The target is bacterial thioredoxin.

Target sequence: MNQVKPLEITDDEFSSLVLGAQGIAVVDFWAPWCGPCLTMAPVLEAFALENAGRVRVFKLDVDQNPKTAEKYDIQSIPTLVFFKDGVLAEIHVGTLSAESLRQRLAALTED

Starting binder, a 69-residue minibinder: EEEEEEEEEEELEELLAAAYRQLRRMRRASGQDLTLVSAGIRRDSRGRKFNYFVFRFDDGSFFAYMVRR

Predicted structure:
Amino acid sequence: MNQVKPLEITDDEFSSLVLGAQGIAVVDFWAPWCGPCLTMAPVLEAFALENAGRVRVFKLDVDQNPKTAEKYDIQSIPTLVFFKDGVLAEIHVGTLSAESLRQRLAALTED
Amino acid sequence: EEEEEEEEEEELEELLAAAYRQLRRMRRASGQDLTLVSAGIRRDSRGRKFNYFVFRFDDGSFFAYMVRR
Repeated sequence: MNQVKPLEITDDEFSSLVLGAQGIAVVDFWAPWCGPCLTMAPVLEAFALENAGRVRVFKLDVDQNPKTAEKYDIQSIPTLVFFKDGVLAEIHVGTLSAESLRQRLAALTED
Repeated sequence: EEEEEEEEEEELEELLAAAYRQLRRMRRASGQDLTLVSAGIRRDSRGRKFNYFVFRFDDGSFFAYMVRR
């Protein structure tokens, strides 16, 4: 499935869509009241479009989905969590630039 | 209620004091120079209040840190 924009997911969907899937996934832990998180939205939209077929981009609202947020001990947002083949690869706290996202995707693709 | 304005002002002052205490902790723990951008109070999905503090790193990246009240 080629995602061309971030997909909003829930606690119930996380295991199957992120942990149970192959390939590279990025999950944006966010909340609608979070100013820093809102600045990430257009960056992630562009990233998902530019890299359709190479990465799956998800968003998870921590207010509405506390189980997954607690699982990864999310105390700061945005937190961007990178998975490869369902295995945790990196946790990054704070906003990321488009360049930083590209660099991380390149690193995960190379291995 | 009219009394809520005074309690809200006092709550804000306490929130800002807590924010600066948290900022000092994070500076010590990370060794990075952080700045406080904003702070507020919200409720989680269970109705419990939490504080949030928006901090910014020197490189311009930023985040909201959440602390249960």

All structures and binding effects described here come from computational prediction, and none has been measured in a laboratory.

## Step 1: Ser61→Ala

The Ser61→Ala variant, built from the starting design as the first baseline, is predicted to be the weaker binder. Ser61 sits in the binder's third strand and only grazes the target's Thr95. With alanine there, the model cannot place the binder with confidence. The lost hydroxyl may help hold the local structure, but so faint a contact does not explain the result. Serine stays.

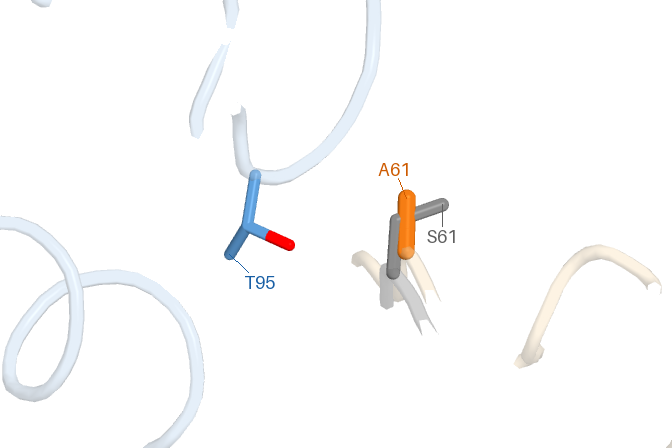
Ser61→Ala beside the target's Thr95, with the old side chain in gray, the new one in orange and target residues in blue. Throughout, dashed lines are the polar contacts of just the one model drawn; some don't hold up in repeat predictions, and the text doesn't count them.

## Step 2: Met66→Tyr

Met66→Tyr is expected to leave binding about as it is. Met66, also in the third strand, rests against the target's Trp33, Gln75, Ser76 and Ile77, and its backbone hydrogen-bonds to that of Gln75. Tyrosine keeps most of this and adds a hydrogen bond to the target's Ile74 backbone. However, it loses touch with Ser76, and the binder's Ala64 loses its contact with Trp33. Gains and losses seem to cancel, and the baseline keeps methionine.

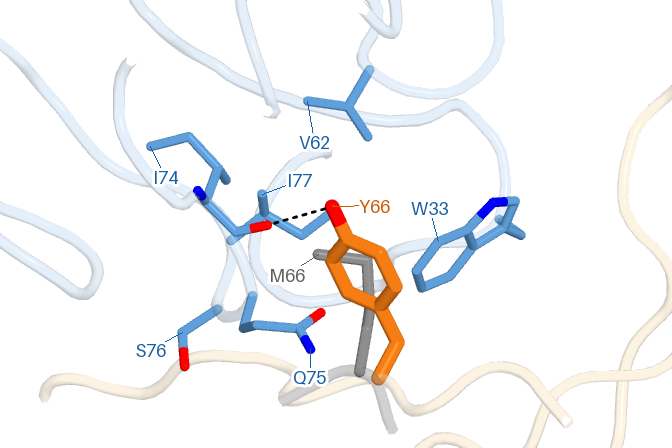
Met66→Tyr with the target's Trp33, Ile74, Gln75, Ser76 and Ile77.

## Step 3: Phe63→Val

In this binder, Phe63→Val makes little difference to predicted binding. The third-strand phenylalanine lies against the target's Ser76 and Val93, and valine touches these plus Ile77 and Gly94. Other contacts shift too: the binder's Arg27 meets the target's His92, Ser61 settles against Thr95 and Tyr65 hydrogen-bonds to Gln75, while Phe62 loses its packing with Thr39 and Thr95. A smaller, strand-favoring hydrophobic residue apparently serves as well as the ring. Phe63 is retained.

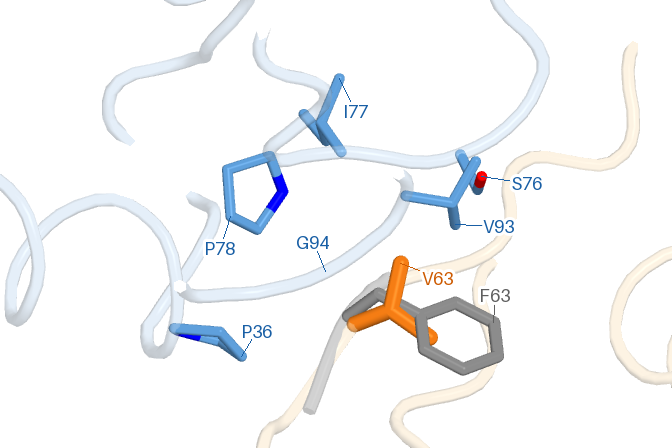
Phe63→Val among the target's Ser76, Ile77, Val93 and Gly94.

## Step 4: Val54→Met and Phe63→Met

There is reason to expect that Val54→Met and Phe63→Met together make binding much weaker. In the baseline, Val54 in the second strand touches the target's Pro36, while Phe63 covers Ser76 and Val93. The double mutant has no reliable modelled placement. Flexible methionines may fit these surfaces less well than the more rigid originals, but the blame cannot be assigned to either mutation. Both are dropped.

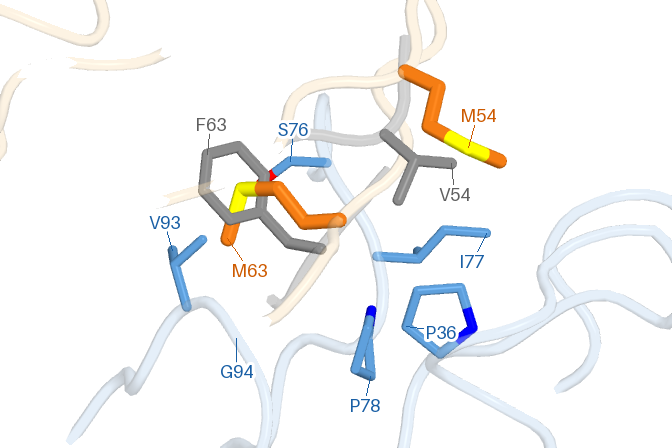
Val54→Met and Phe63→Met near the target's Pro36, Ser76 and Val93.

## Step 5: Phe63→Lys

When introduced into this binder, Phe63→Lys severely impairs predicted binding. Where phenylalanine meets the target's Ser76 and Val93, lysine leaves the model unsure how the proteins fit together. Since valine is tolerated, losing the ring is probably not the problem. More likely, this largely nonpolar patch cannot compensate a charged group for the water it gives up. The baseline stands.

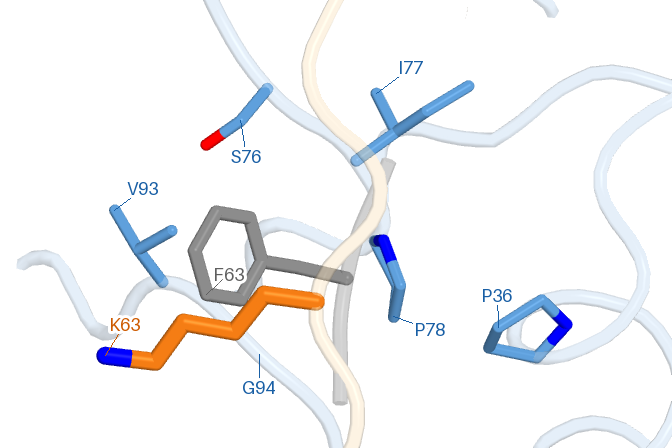
Phe63→Lys with the target's Ser76, Ile77, Pro78 and Val93.

## Step 6: Tyr52→Trp

The Tyr52→Trp variant is predicted to bind far more weakly than the baseline. Tyr52, in the second strand, lies against the target's Trp33, as do the binder's Arg42, Phe50, Ala64 and Met66. With tryptophan, no convincing complex emerges. The larger ring system plausibly overfills an already crowded spot, although losing the hydroxyl could also matter. Tyrosine remains.

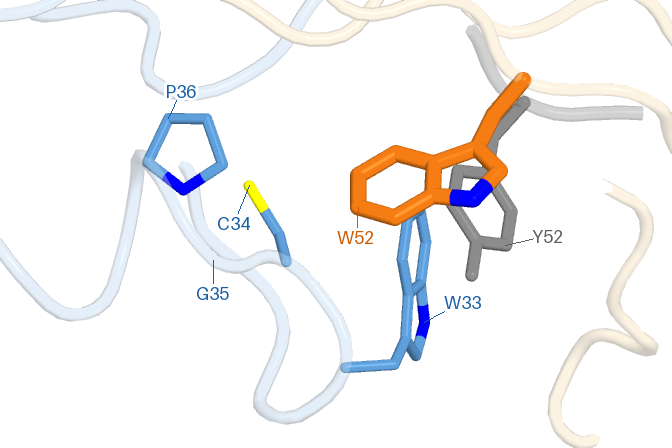
Tyr52→Trp beside the target's Trp33, Cys34, Gly35 and Pro36.

## Step 7: Glu2→Ser and Phe62→Gln

Glu2→Ser and Phe62→Gln together are expected to improve binding. Position 2, in a loop at the binder's N-terminus, has no lasting target contact with either residue. Phe62, in the third strand, touches the target's Pro36, Thr39 and Thr95, and its backbone hydrogen-bonds to both the backbone and side chain of Thr95. Glutamine preserves those bonds and the Pro36 contact but gives up the other packing.

A polar side chain may suit this spot better than a ring, yet the contacts show no obvious gain, and neither mutation can be credited alone. Both enter the baseline.

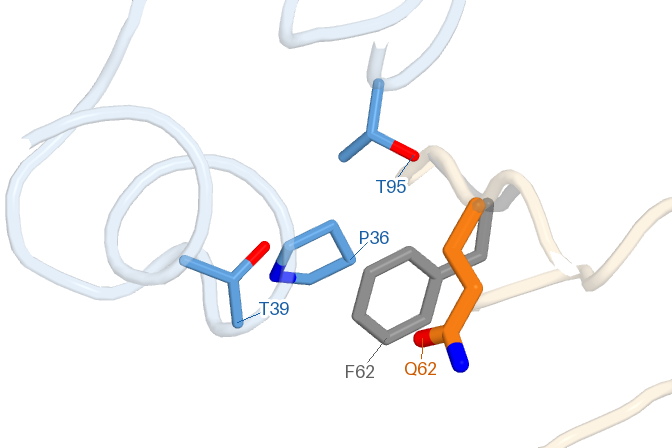
Phe62→Gln with the target's Pro36, Thr39 and Thr95.

## Step 8: Ala64→Gly

In this binder, Ala64→Gly sharply reduces predicted binding. Ala64, in the third strand, sets its methyl group against the target's Trp33 and makes a backbone hydrogen bond with Ile77. The glycine variant cannot be positioned with any certainty. Glycine could form the same bond, so the likelier costs are the missing methyl and a floppier strand just where it pairs with the target. Alanine is kept.

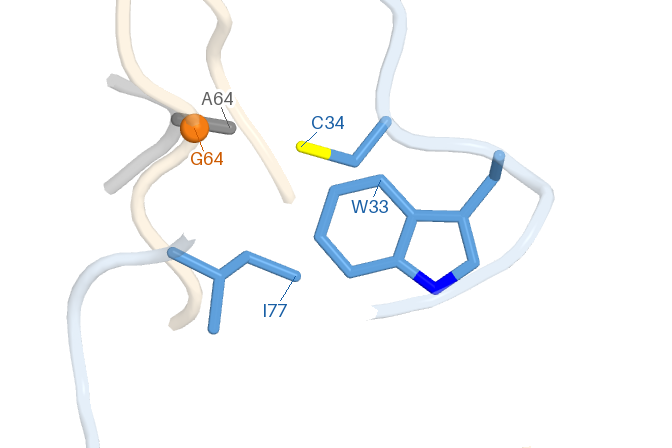
Ala64→Gly near the target's Trp33, Cys34 and Ile77.

## Step 9: Phe57→Leu and Phe63→Glu

There is reason to expect that Phe57→Leu with Phe63→Glu makes binding far weaker. Phe57, in the second strand, merely brushes the target's Val93, whereas Phe63 lies firmly against Val93 and Ser76. No trustworthy arrangement is found for the double mutant. A poorly tolerated charge at position 63 would echo the lysine result, but Leu57 may contribute as well. Neither is carried forward.

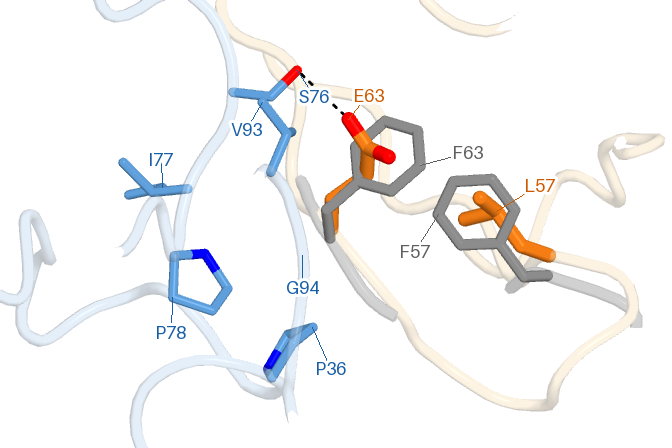
Phe57→Leu and Phe63→Glu with the target's Ser76, Ile77 and Val93.

## Step 10: Gln62→Leu

When introduced into the baseline, Gln62→Leu greatly impairs modelled binding. Like glutamine, leucine touches the target's Pro36 and keeps the backbone's hydrogen bonds to Thr95. The only contact lost is elsewhere, between the binder's Met26 and the target's Val93, which is little to explain so large a drop. Taken with step 7, the result suggests that position 62 prefers a polar amide to a hydrophobic group. Glutamine stays.

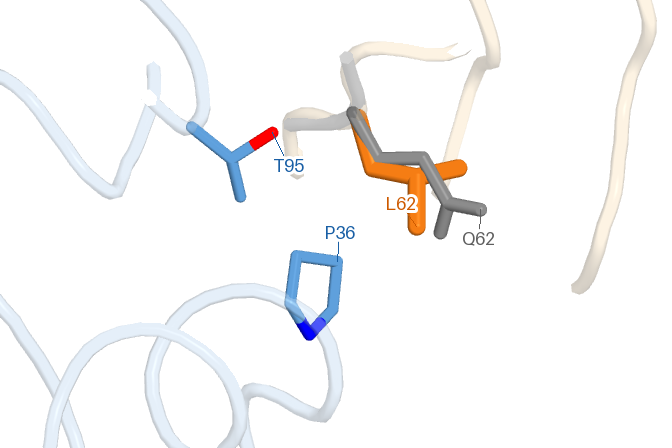
Gln62→Leu beside the target's Pro36 and Thr95.

## Step 11: Val54→Leu

Built from the same baseline, the Val54→Leu variant is predicted to be a much weaker binder. Leucine still touches the target's Pro36, and new contacts even appear: the binder's Ser45 forms a backbone hydrogen bond with the target's Asp63, and Arg46 meets Pro66 and makes a salt bridge with Glu70. Meanwhile, Met26 leaves the target's Val93.

These scattered changes suggest that the longer side chain nudges the binder into a less favorable position, which would also fit the methionine result in step 4. Extra contacts need not mean a better design, and Val54 is retained.

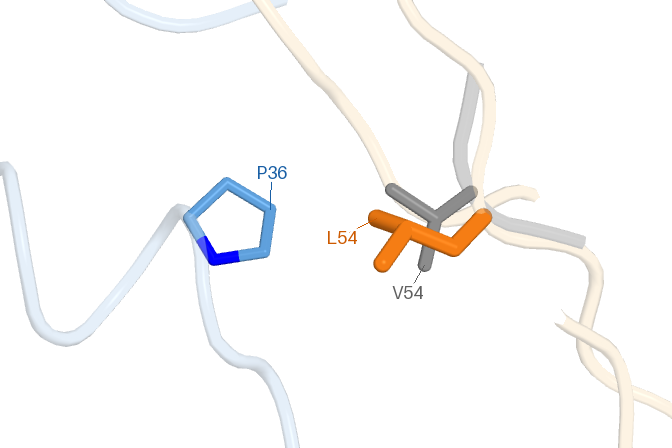
Val54→Leu against the target's Pro36.

## Step 12: Tyr65→His

Tyr65→His is expected to strengthen binding. Tyr65, in the third strand, simply leans on the target's Gln75. Histidine keeps that contact and adds hydrogen bonds to the Gln75 backbone and to Ser76. Its compact ring, with nitrogens that can donate or accept hydrogen bonds, appears well matched to this polar loop. The binder's Met26 again loses contact with the target's Val93, so that loss need not be harmful. His65 joins the baseline.

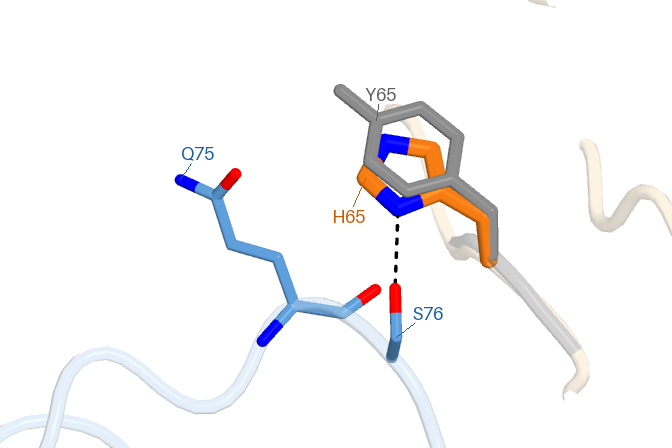
Tyr65→His with the target's Gln75 and Ser76.

## Step 13: Ala64→Lys

In this binder, Ala64→Lys strongly reduces predicted binding. Alanine fits against the target's Trp33 while its backbone pairs with Ile77, but with lysine the model finds no dependable way to seat the binder. A long, charged side chain probably has no room between the proteins. Together with the glycine result, this points to a space suited to about a methyl group. Ala64 remains.

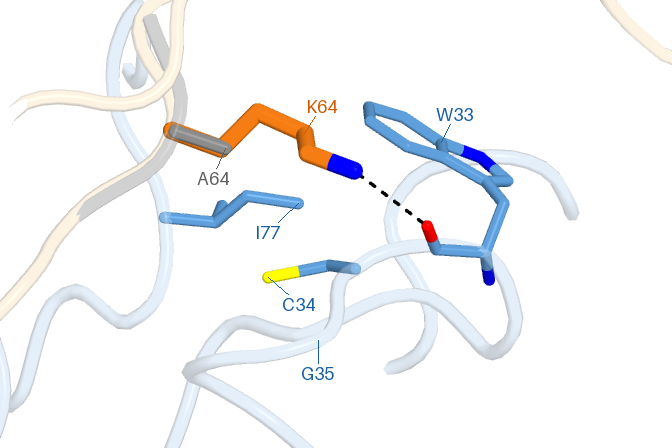
Ala64→Lys near the target's Trp33, Cys34, Gly35 and Ile77.

## Step 14: Arg27→Glu

There is reason to expect that Arg27→Glu makes binding stronger. Position 27 lies in the binder's helix, and neither residue makes a persistent contact with the target, so the contacts do not account for the gain. Reversing the charge might ease repulsion among the binder's neighboring arginines or alter long-range electrostatics, though both ideas are speculative. Glu27 is carried forward.

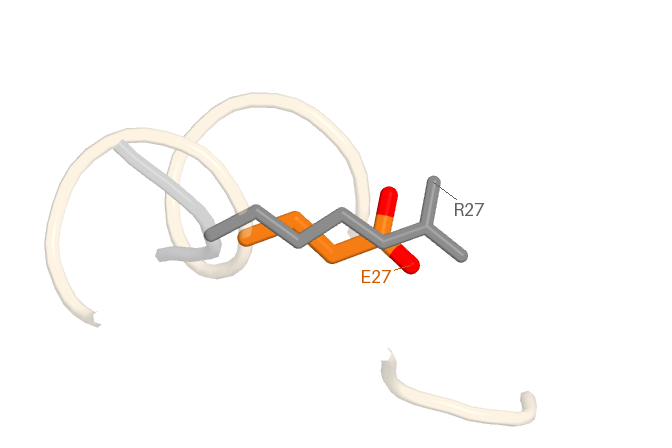
Arg27→Glu, with no target residue near enough to be drawn.

## Step 15: Tyr52→Ala

When introduced into this binder, Tyr52→Ala markedly impairs predicted binding. Alanine still reaches the target's Trp33, and the binder's Met26 regains contact with Val93. A methyl group, however, offers much less surface than a ring and probably leaves Trp33 poorly covered. With tryptophan also unfavorable, tyrosine looks well sized for the site, and it stays.

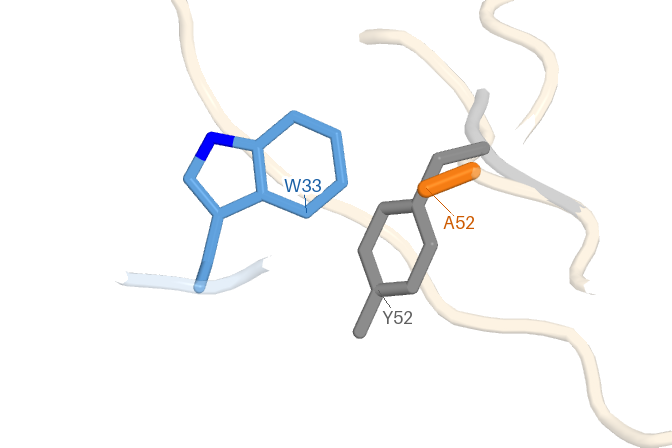
Tyr52→Ala beside the target's Trp33.

## Step 16: His65→Tyr

The His65→Tyr variant is predicted to bind far more weakly than the baseline. Tyrosine still lies against the target's Gln75, but the hydrogen bonds to the Gln75 backbone and to Ser76 disappear. The return of the binder's Met26 to the target's Val93 does not compensate. This reversal of step 12 supports the inference that those hydrogen bonds matter, and histidine is kept.

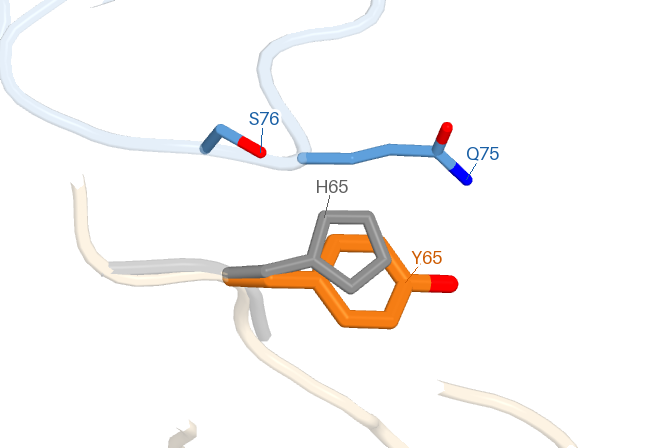
His65→Tyr with the target's Gln75 and Ser76.

## The resulting design

The best design overall carries Glu2→Ser, Arg27→Glu, Phe62→Gln and Tyr65→His. It is predicted to bind far better than the starting design, and its interface is modelled with confidence.

Final sequence: ESEEEEEEEEELEELLAAAYRQLRRMERASGQDLTLVSAGIRRDSRGRKFNYFVFRFDDGSQFAHMVRR

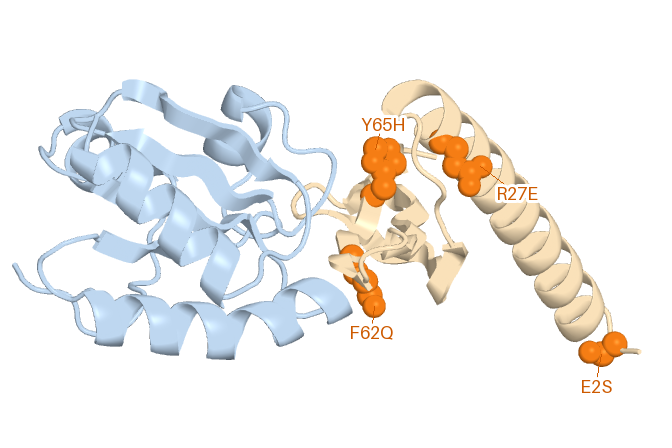
The whole final complex, with the target in pale blue, the binder in pale orange and the side chains that differ from the start as orange spheres.

## What thioredoxin asks of a binder

The predictions favor a binder strand whose backbone hydrogen-bonds to the target's Thr95, Ile77 and Gln75, here through positions 62, 64 and 66. They also favor enclosing the target's Trp33, which the binder does with Arg42, Phe50, Tyr52, Ala64 and Met66. Size appears critical there, with tyrosine preferred at 52 and alanine at 64, while 66 accepts methionine or tyrosine.

Beside the target's Pro36, the preferred residues are compact valine at 54 and polar glutamine at 62. Position 63 suits hydrophobic phenylalanine or valine against the target's Ser76 and Val93, and position 65 suits histidine, which can hydrogen-bond to Gln75 and Ser76. Ser61 and Glu27 are also favored, for reasons the contacts leave unclear.

The predictions argue against charge at 63, glycine or lysine at 64, a much larger or smaller residue at 52, a longer one at 54, leucine at 62 and tyrosine in place of histidine at 65.